A leucine on a helix of the target, an XRE family transcriptional regulator from Hyphomicrobiales, lies among phenylalanines from both chains of the starting antibody Fv. All structures and changes in binding described here are computed predictions rather than measurements.

Target sequence: MLTTGNQLRAARGLVAMAQEALAAAAGVHVNTIRKMEAHAAGVITSPAHIVLKVQLALEAAGVEFLNHGRPGVRLQGGQSRHEGGESHDQA

Starting Fv: VH: EVQLVQSGAEVKKPGSSVKVSCKASGYTFRDYSISWVRQAPGQGLEWMGEIFIFFGYAYYAQKFQGRVTITADESTSTAYMELSSLRSEDTAVYYCARPRTEAGALAYWGQGTLVTVSS VL: NFMLTQPHSVSESPGKTVTISCTRSSGKIIFGFYQWYQQRPGSAPTTVIYRGSERPSGVPDRFSGSIDSSSNSASLTISGLKTEDEADYYCQSLDVPAFIRVFGGGTKLTVL

A model of the two together, with the target as the first chain:
Amino acid sequence: MLTTGNQLRAARGLVAMAQEALAAAAGVHVNTIRKMEAHAAGVITSPAHIVLKVQLALEAAGVEFLNHGRPGVRLQGGQSRHEGGESHDQA
Amino acid sequence: EVQLVQSGAEVKKPGSSVKVSCKASGYTFRDYSISWVRQAPGQGLEWMGEIFIFFGYAYYAQKFQGRVTITADESTSTAYMELSSLRSEDTAVYYCARPRTEAGALAYWGQGTLVTVSS
Amino acid sequence: NFMLTQPHSVSESPGKTVTISCTRSSGKIIFGFYQWYQQRPGSAPTTVIYRGSERPSGVPDRFSGSIDSSSNSASLTISGLKTEDEADYYCQSLDVPAFIRVFGGGTKLTVL
Repeated sequence: MLTTGNQLRAARGLVAMAQEALAAAAGVHVNTIRKMEAHAAGVITSPAHIVLKVQLALEAAGVEFLNHGRPGVRLQGGQSRHEGGESHDQA
Repeated sequence: EVQLVQSGAEVKKPGSSVKVSCKASGYTFRDYSISWVRQAPGQGLEWMGEIFIFFGYAYYAQKFQGRVTITADESTSTAYMELSSLRSEDTAVYYCARPRTEAGALAYWGQGTLVTVSS
Repeated sequence: NFMLTQPHSVSESPGKTVTISCTRSSGKIIFGFYQWYQQRPGSAPTTVIYRGSERPSGVPDRFSGSIDSSSNSASLTISGLKTEDEADYYCQSLDVPAFIRVFGGGTKLTVL
């Protein structure tokens, strides 16, 4: 899931979205995206429902947030790890 | 491996409530949402709602708003769905399911819980 | 919000190809997610297509998904039909602003 500012910035880079485009897709103000990214390596402190909107917009755009105790991000499908491989999103 | 194990079948009277449990294992429980989907006999899949555990929010289909409550207990890795004011048309198999990503396909399904509402 | 419409049933002979449509009632399909589930009698559904065209591990490559913006629909295509493909098939999309999953009504596939 989305937890850090750097994770957000990396996700946006993977799908080539400007902050303004992501804000529009998530239904939030662009300053909200700027504040979230400003946390850098730190944890995003925006209200939980706002973080969820931003996460869902990025997932719709093709981002996968990694959830195995090591926060990360990858593209779904085209550049994602093999399902059922050595490091995978399930079983 | 990811597993979702649901509570057993129930027989209920009209006007009562049912609470179905869904115990998750094989992954970090709070990192994924849990969706609830039901299927009446001979009918299609019907989405009821979803709890986004990390974010602390549950969202419901309009049809069930006011009758359904979806909760999660992180200490036991268990999600719950409670449906109140039961009617005969609520007779269905109730599934919990975990998505691949929170916006993605429902990749893992519980075995289903038959709830029968009869007078 | 929107509805997803599927044909109630389709049938085709072994070895042939079938396509199951999933038509969105309102709003453009361009931004929607599309997933496809297979359900055999007495069993929970399983994913056969996610993100419109991706196959989970273990799903044969004769299963494919596509999107057609001109007809505002998604499609599941199964080539080289086998008798074990006989099942119910559901499309599903997500309404991101509303945080809602929408299922199609389902299609019963008969392999004759």

Numbering is sequential along each chain and follows no antibody scheme. The leucine is target L52, and its partners are heavy-chain F52 and F55 and light-chain F99. Each mutant is made from the running best and compared with it.

If heavy-chain Y57→L is made, the Fv is predicted to bind the target far better. In CDR-H2, the tyrosine rests against target A48 and H49 and hydrogen-bonds to H49. Leucine gives up the bond but keeps the packing, and the pose shifts, bringing light-chain R51, V96 and F99 against target G62, K53 and H49, respectively. A smaller nonpolar side chain may let the whole Fv settle more closely. This mutant becomes the running best.

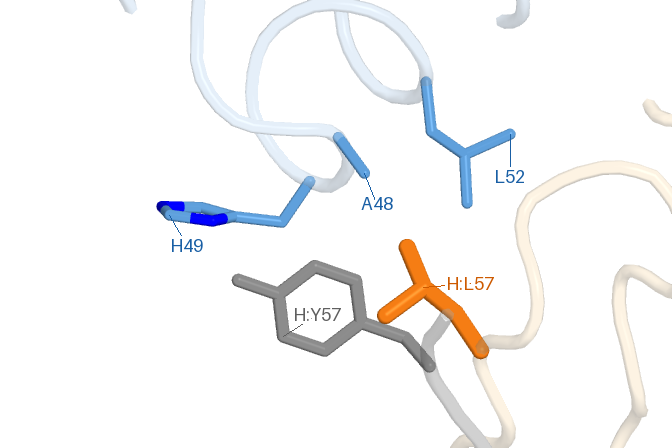
Heavy-chain Y57→L is shown with the old side chain gray, the new one orange, and target A48, H49 and L52 blue. Each close-up shows one of several predicted models, with close polar atoms joined by dashes; the text goes by what most predictions agree on, which may be fewer bonds.

Predicted affinity following light-chain S57→E turns out about the same. This CDR-L2 serine only grazes Q79, D89 and Q90 in the target's tail, and glutamate finds no lasting partner, so little seems to be at stake here. Serine stays.

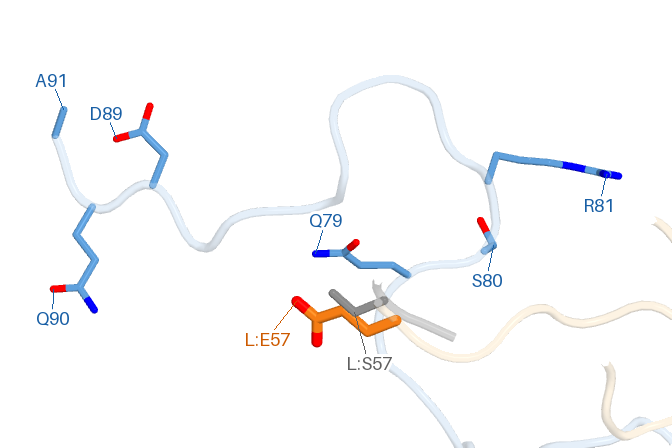
Light-chain S57→E is shown with target Q79, D89, Q90 and their neighbours.

Consider heavy-chain L57→Q, which is expected to worsen binding. Leucine packs against target A48 and H49, whereas glutamine scarcely meets them. The side chains are similar in size, so the polar amide is probably a poorer match for an alanine methyl group and a histidine ring. Leucine is retained.

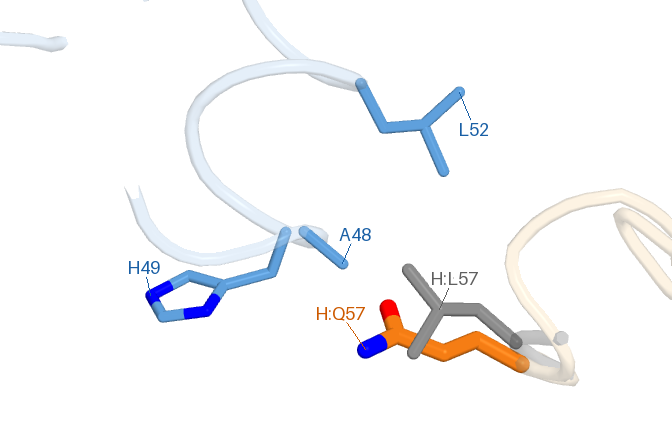
Heavy-chain L57→Q is drawn beside target A48, H49 and L52.

Heavy-chain F52→L is worth a look, because it greatly impairs modelled binding. In the running best, this CDR-H2 ring lies against target L52 and L56; with leucine, the Fv cannot be placed reliably. Hydrophobic character alone seems insufficient, perhaps because the site needs the ring's breadth. The mutation is dropped.

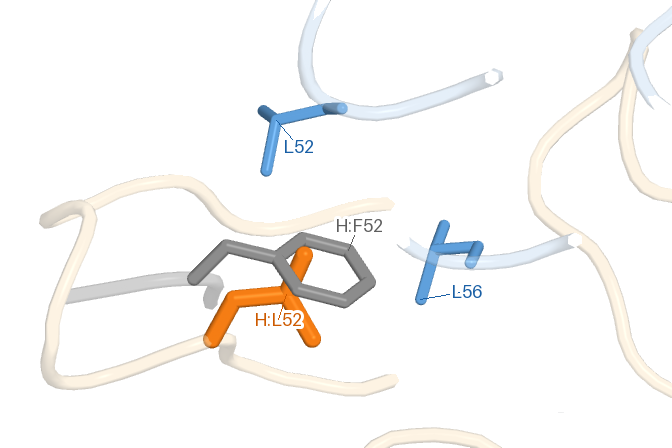
Heavy-chain F52→L is shown with target L52 and L56.

Heavy-chain D31→K appears to have almost no effect on predicted binding. The CDR-H1 aspartate hydrogen-bonds to target H68, while lysine merely brushes target M1, N67 and H68. An exposed hydrogen bond competes with water, which may explain why losing this one costs so little. The running best stands.

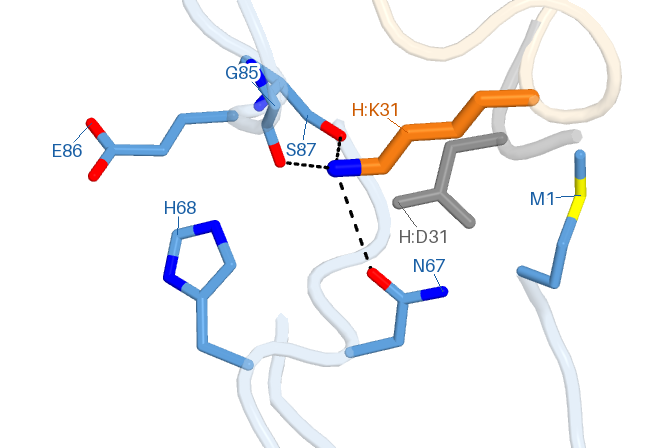
Heavy-chain D31→K is drawn with target residues including M1, N67 and H68.

Heavy-chain L57→H makes computed binding weaker. Histidine loses leucine's packing on target H49 and only skims A48. Heavy-chain Y59 gains a contact with target L52, but this does not make up the difference. As with glutamine, a polar group seems ill suited to the patch, and leucine stays.

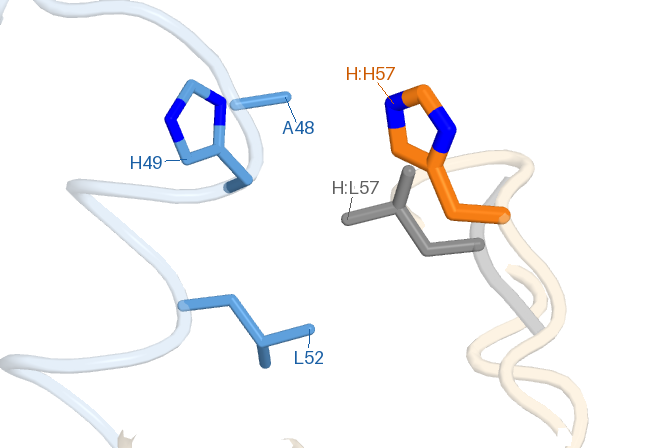
Heavy-chain L57→H is shown beside target A48, H49 and L52.

If light-chain F33→D is made, the Fv is expected to bind far worse. The CDR-L1 phenylalanine covers target A60, and the mutant has no dependable pose. Aspartate removes a broad nonpolar surface and would put a charge beside a methyl group, either of which could account for the loss. Phenylalanine is kept.

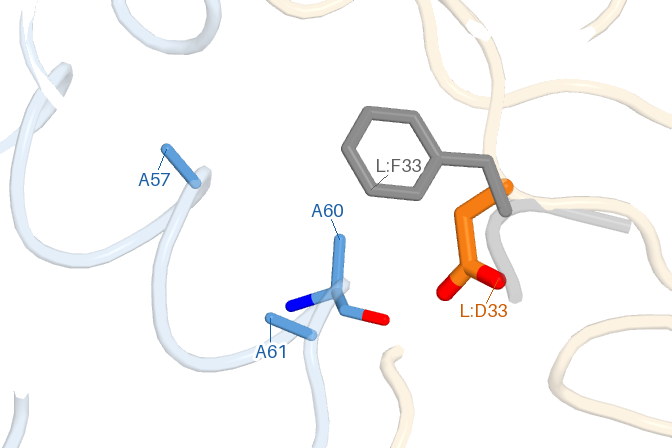
Light-chain F33→D is laid onto the earlier design's pose, with target A57, A60 and A61.

Computed affinity following heavy-chain F55→M turns out much lower. This CDR-H2 ring nestles among target M1, A48, V51, L52 and Q55. With methionine the complex is too uncertain to assign contacts, though a slender, flexible chain plausibly fills that space less well than a rigid ring. The mutant is set aside.

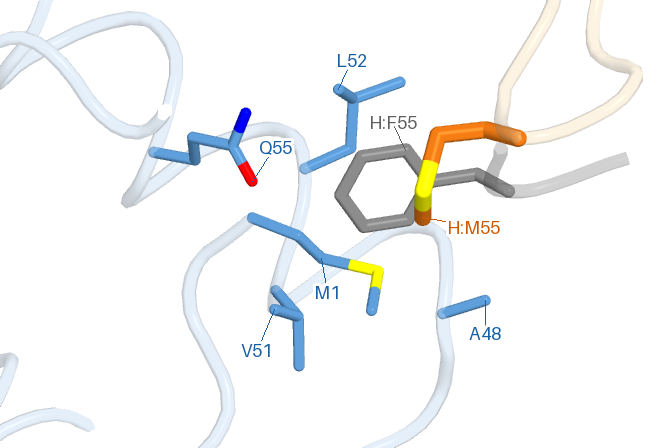
Heavy-chain F55→M is shown among target M1, A48, V51, L52 and Q55.

Consider heavy-chain Y32→D, which is predicted to leave binding much as it is. Either residue at this CDR-H1 position makes only glancing contact with target M1. Elsewhere, hydrogen bonds form from heavy-chain R100 to the target G78 backbone and from light-chain Q38 to target R81, but light-chain R40 also nears the like charge of R81. These effects may cancel or simply be small. Tyrosine remains.

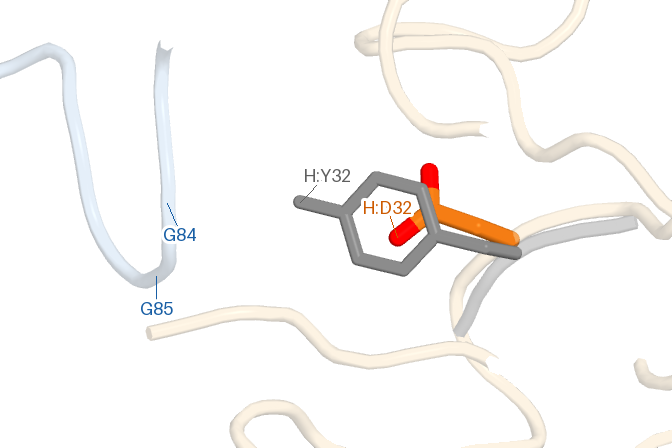
Heavy-chain Y32→D is drawn with target G84 and G85.

Heavy-chain L57→W deserves a look, because it severely impairs predicted binding. Tryptophan keeps the contacts with target A48 and H49 and reaches L52 too. However, the Fv shifts: heavy-chain F55 leaves target V51 and Q55, and heavy-chain E102 loses its backbone hydrogen bond to target E59. Taken with the original tyrosine, this suggests that a bulky ring here compromises the fit elsewhere. Leucine is kept.

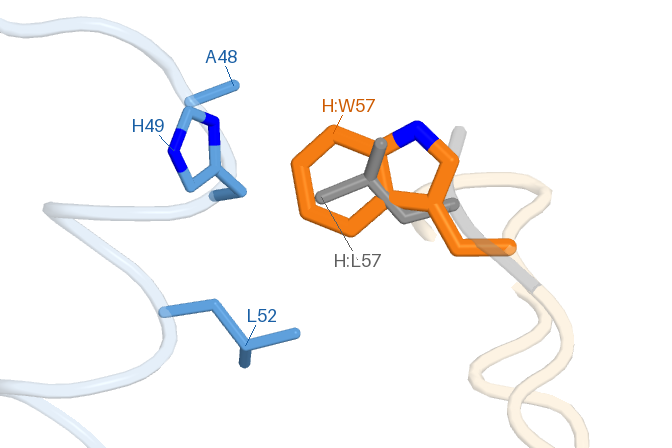
Heavy-chain L57→W is shown with target A48, H49 and L52.

Heavy-chain A107→H appears to make little difference to modelled binding. The CDR-H3 alanine hardly reaches target Q90, whereas histidine rests on target S80. Heavy-chain E102 also packs against target E59, with their charges no longer close. These apparent gains do not explain the flat result, and the mutation is not carried forward.

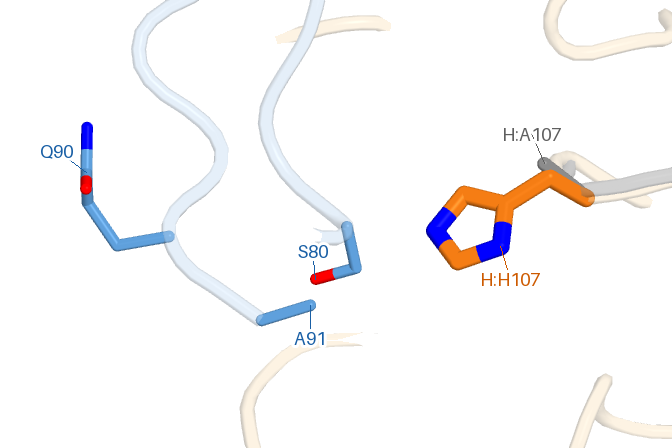
Heavy-chain A107→H is drawn with target S80, Q90 and A91.

Heavy-chain A103→E makes predicted binding far weaker. This CDR-H3 alanine tucks against target L56, E59 and A60 and makes a backbone hydrogen bond to E59. No trustworthy pose emerges with glutamate, which is probably too large for the space and would bring its negative charge close to E59. Alanine stays.

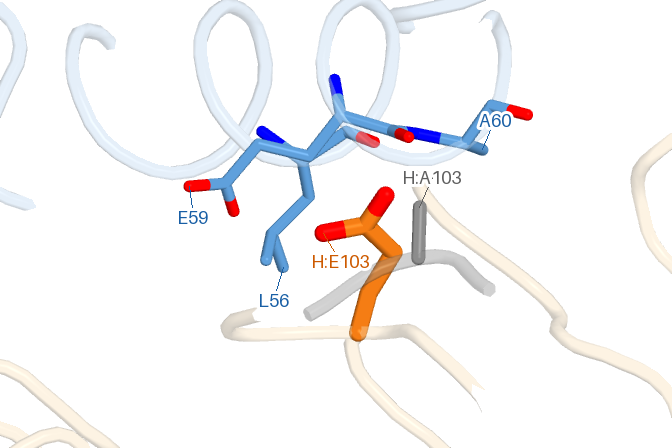
Heavy-chain A103→E is shown with target L56, E59 and A60.

If heavy-chain E102→Y is made, the Fv is predicted to bind better. The CDR-H3 glutamate hydrogen-bonds to target Q55 but sits near the like charge of target E59. Tyrosine preserves the backbone hydrogen bond to E59 and lies against target M1, L52, Q55 and L56. Heavy-chain T101 trades packing on target Q76 for a hydrogen bond to E59, while heavy-chain F52 and F55 lose touch with target L56 and Q55, respectively. Relief of repulsion and new packing may both contribute. This mutant becomes the running best.

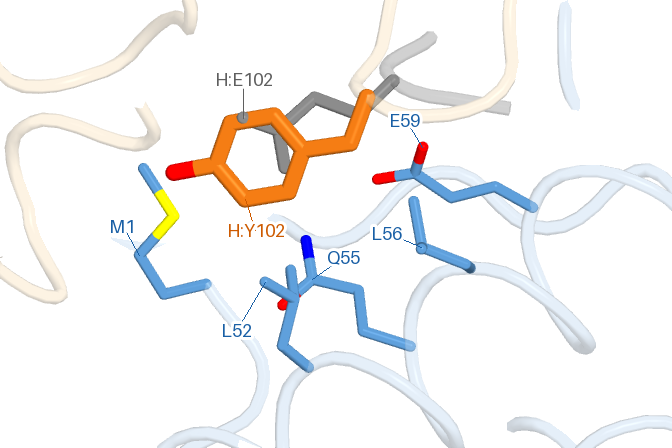
Heavy-chain E102→Y is drawn among target M1, L52, Q55, L56 and E59.

Modelled affinity following heavy-chain Y102→L turns out higher. Of tyrosine's contacts, leucine keeps only the packing on target M1 and the backbone hydrogen bond to E59, so contacts alone do not explain the gain. Both residues avoid glutamate's charge, and leucine may simply be easier to accommodate. It is carried forward.

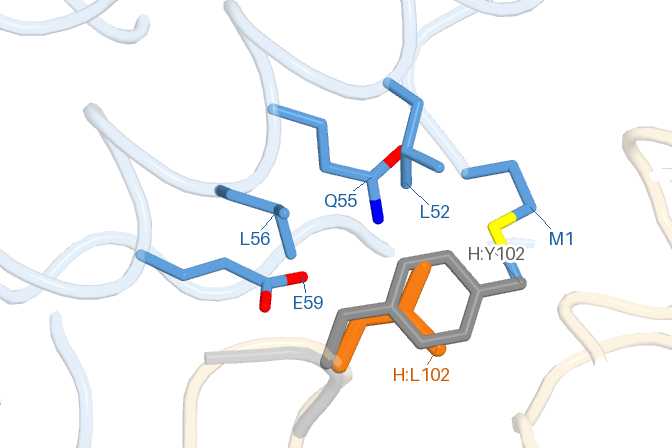
Heavy-chain Y102→L is shown among target M1, L52, Q55, L56 and E59.

Consider heavy-chain F52→M, which is expected to worsen binding sharply. Methionine meets target L52 just as phenylalanine does, but the pose moves and heavy-chain Y59 also comes against that leucine. Since both aliphatic replacements fare badly here, the flat, rigid ring probably helps to position the Fv. Phenylalanine is retained.

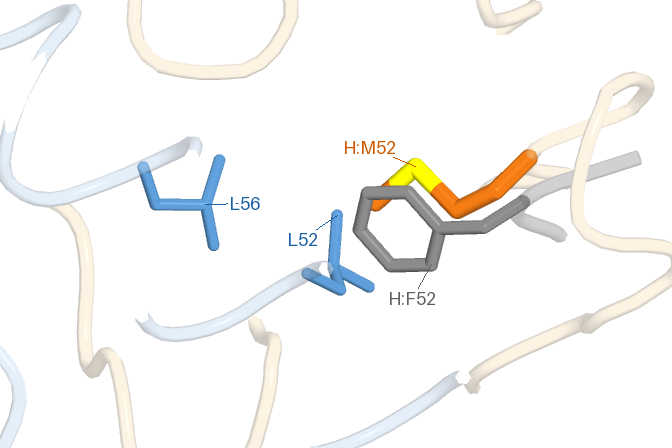
Heavy-chain F52→M is drawn beside target L52 and L56.

Light-chain F99→V is worth a look, because it improves computed binding. The CDR-L3 phenylalanine spans target H49, L52, K53 and L56, while valine reaches only K53 and L56. As the Fv repositions, heavy-chain Y59 gains packing on target L52, and heavy-chain A103 on target E59 and A60. The smaller residue may give up local contact for a better overall fit. This mutant becomes the running best.

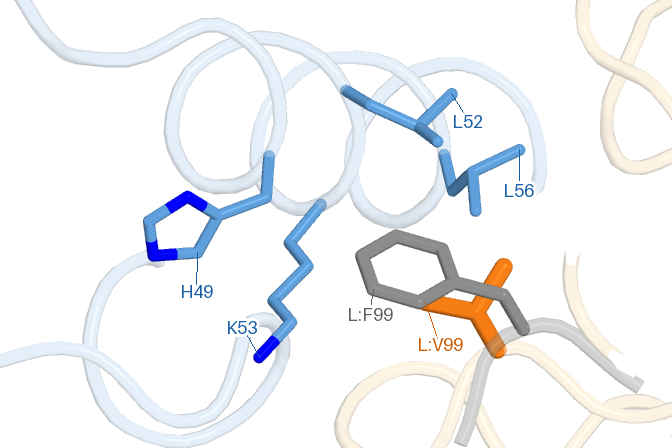
Light-chain F99→V is shown with target H49, L52, K53 and L56.

Heavy-chain F54→Y appears to have essentially no effect on predicted binding. Either ring at this CDR-H2 position rests on target M1, and the added hydroxyl seems neither to find a partner nor to get in the way. Phenylalanine stays.

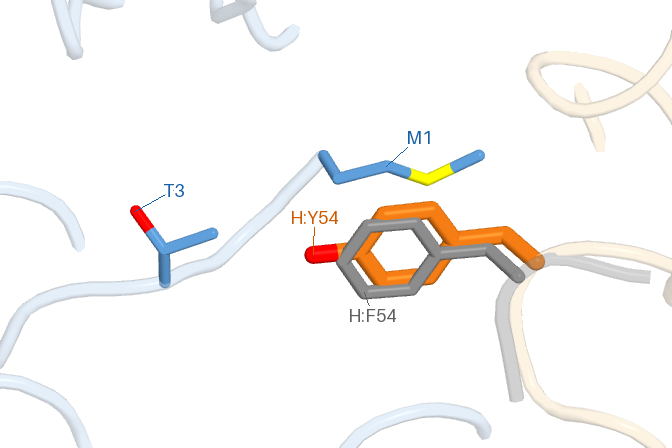
Heavy-chain F54→Y is drawn with target M1 and T3.

The best design of the series carries heavy-chain Y57→L and E102→L with light-chain F99→V. Its interface is modelled with confidence, and it is predicted to bind far better than the starting Fv.

Final Fv: VH: EVQLVQSGAEVKKPGSSVKVSCKASGYTFRDYSISWVRQAPGQGLEWMGEIFIFFGLAYYAQKFQGRVTITADESTSTAYMELSSLRSEDTAVYYCARPRTLAGALAYWGQGTLVTVSS VL: NFMLTQPHSVSESPGKTVTISCTRSSGKIIFGFYQWYQQRPGSAPTTVIYRGSERPSGVPDRFSGSIDSSSNSASLTISGLKTEDEADYYCQSLDVPAVIRVFGGGTKLTVL

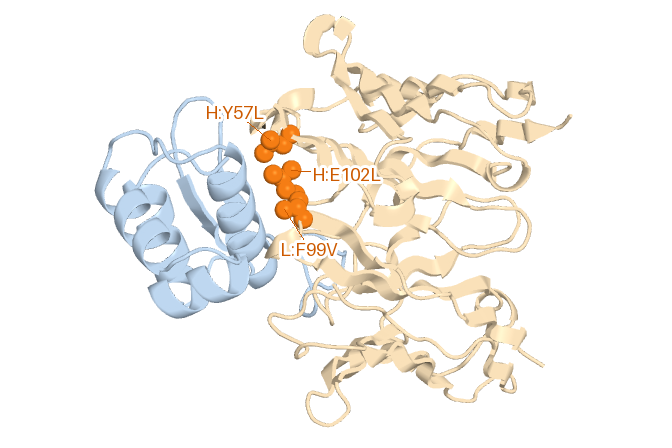
The whole final complex is shown with the target pale blue, the Fv pale orange, and side chains that differ from the start as orange spheres.

Against this target, the predictions favor a largely nonpolar surface fitted to the helical stretch from A48 to A60 and to nearby M1. They favor phenylalanine at heavy-chain 52 and 55, around target L52, and at light-chain 33, over target A60. Heavy-chain 54 accepts either phenylalanine or tyrosine against target M1.

Elsewhere, compact aliphatic side chains are preferred: leucine at heavy-chain 57 against target A48 and H49, valine at light-chain 99 against target K53 and L56, and leucine and alanine at heavy-chain 102 and 103, with their backbone hydrogen bonds to target E59. The mutations in CDR-H1 and near the target's tail change little.

The predictions argue against acidic side chains facing target E59 and A60, polar or bulky residues at heavy-chain 57, and aliphatic substitutes for the rings at heavy-chain 52 and 55. A side chain that touches more of the target is not necessarily favored, so each is best judged by the fit of the whole interface.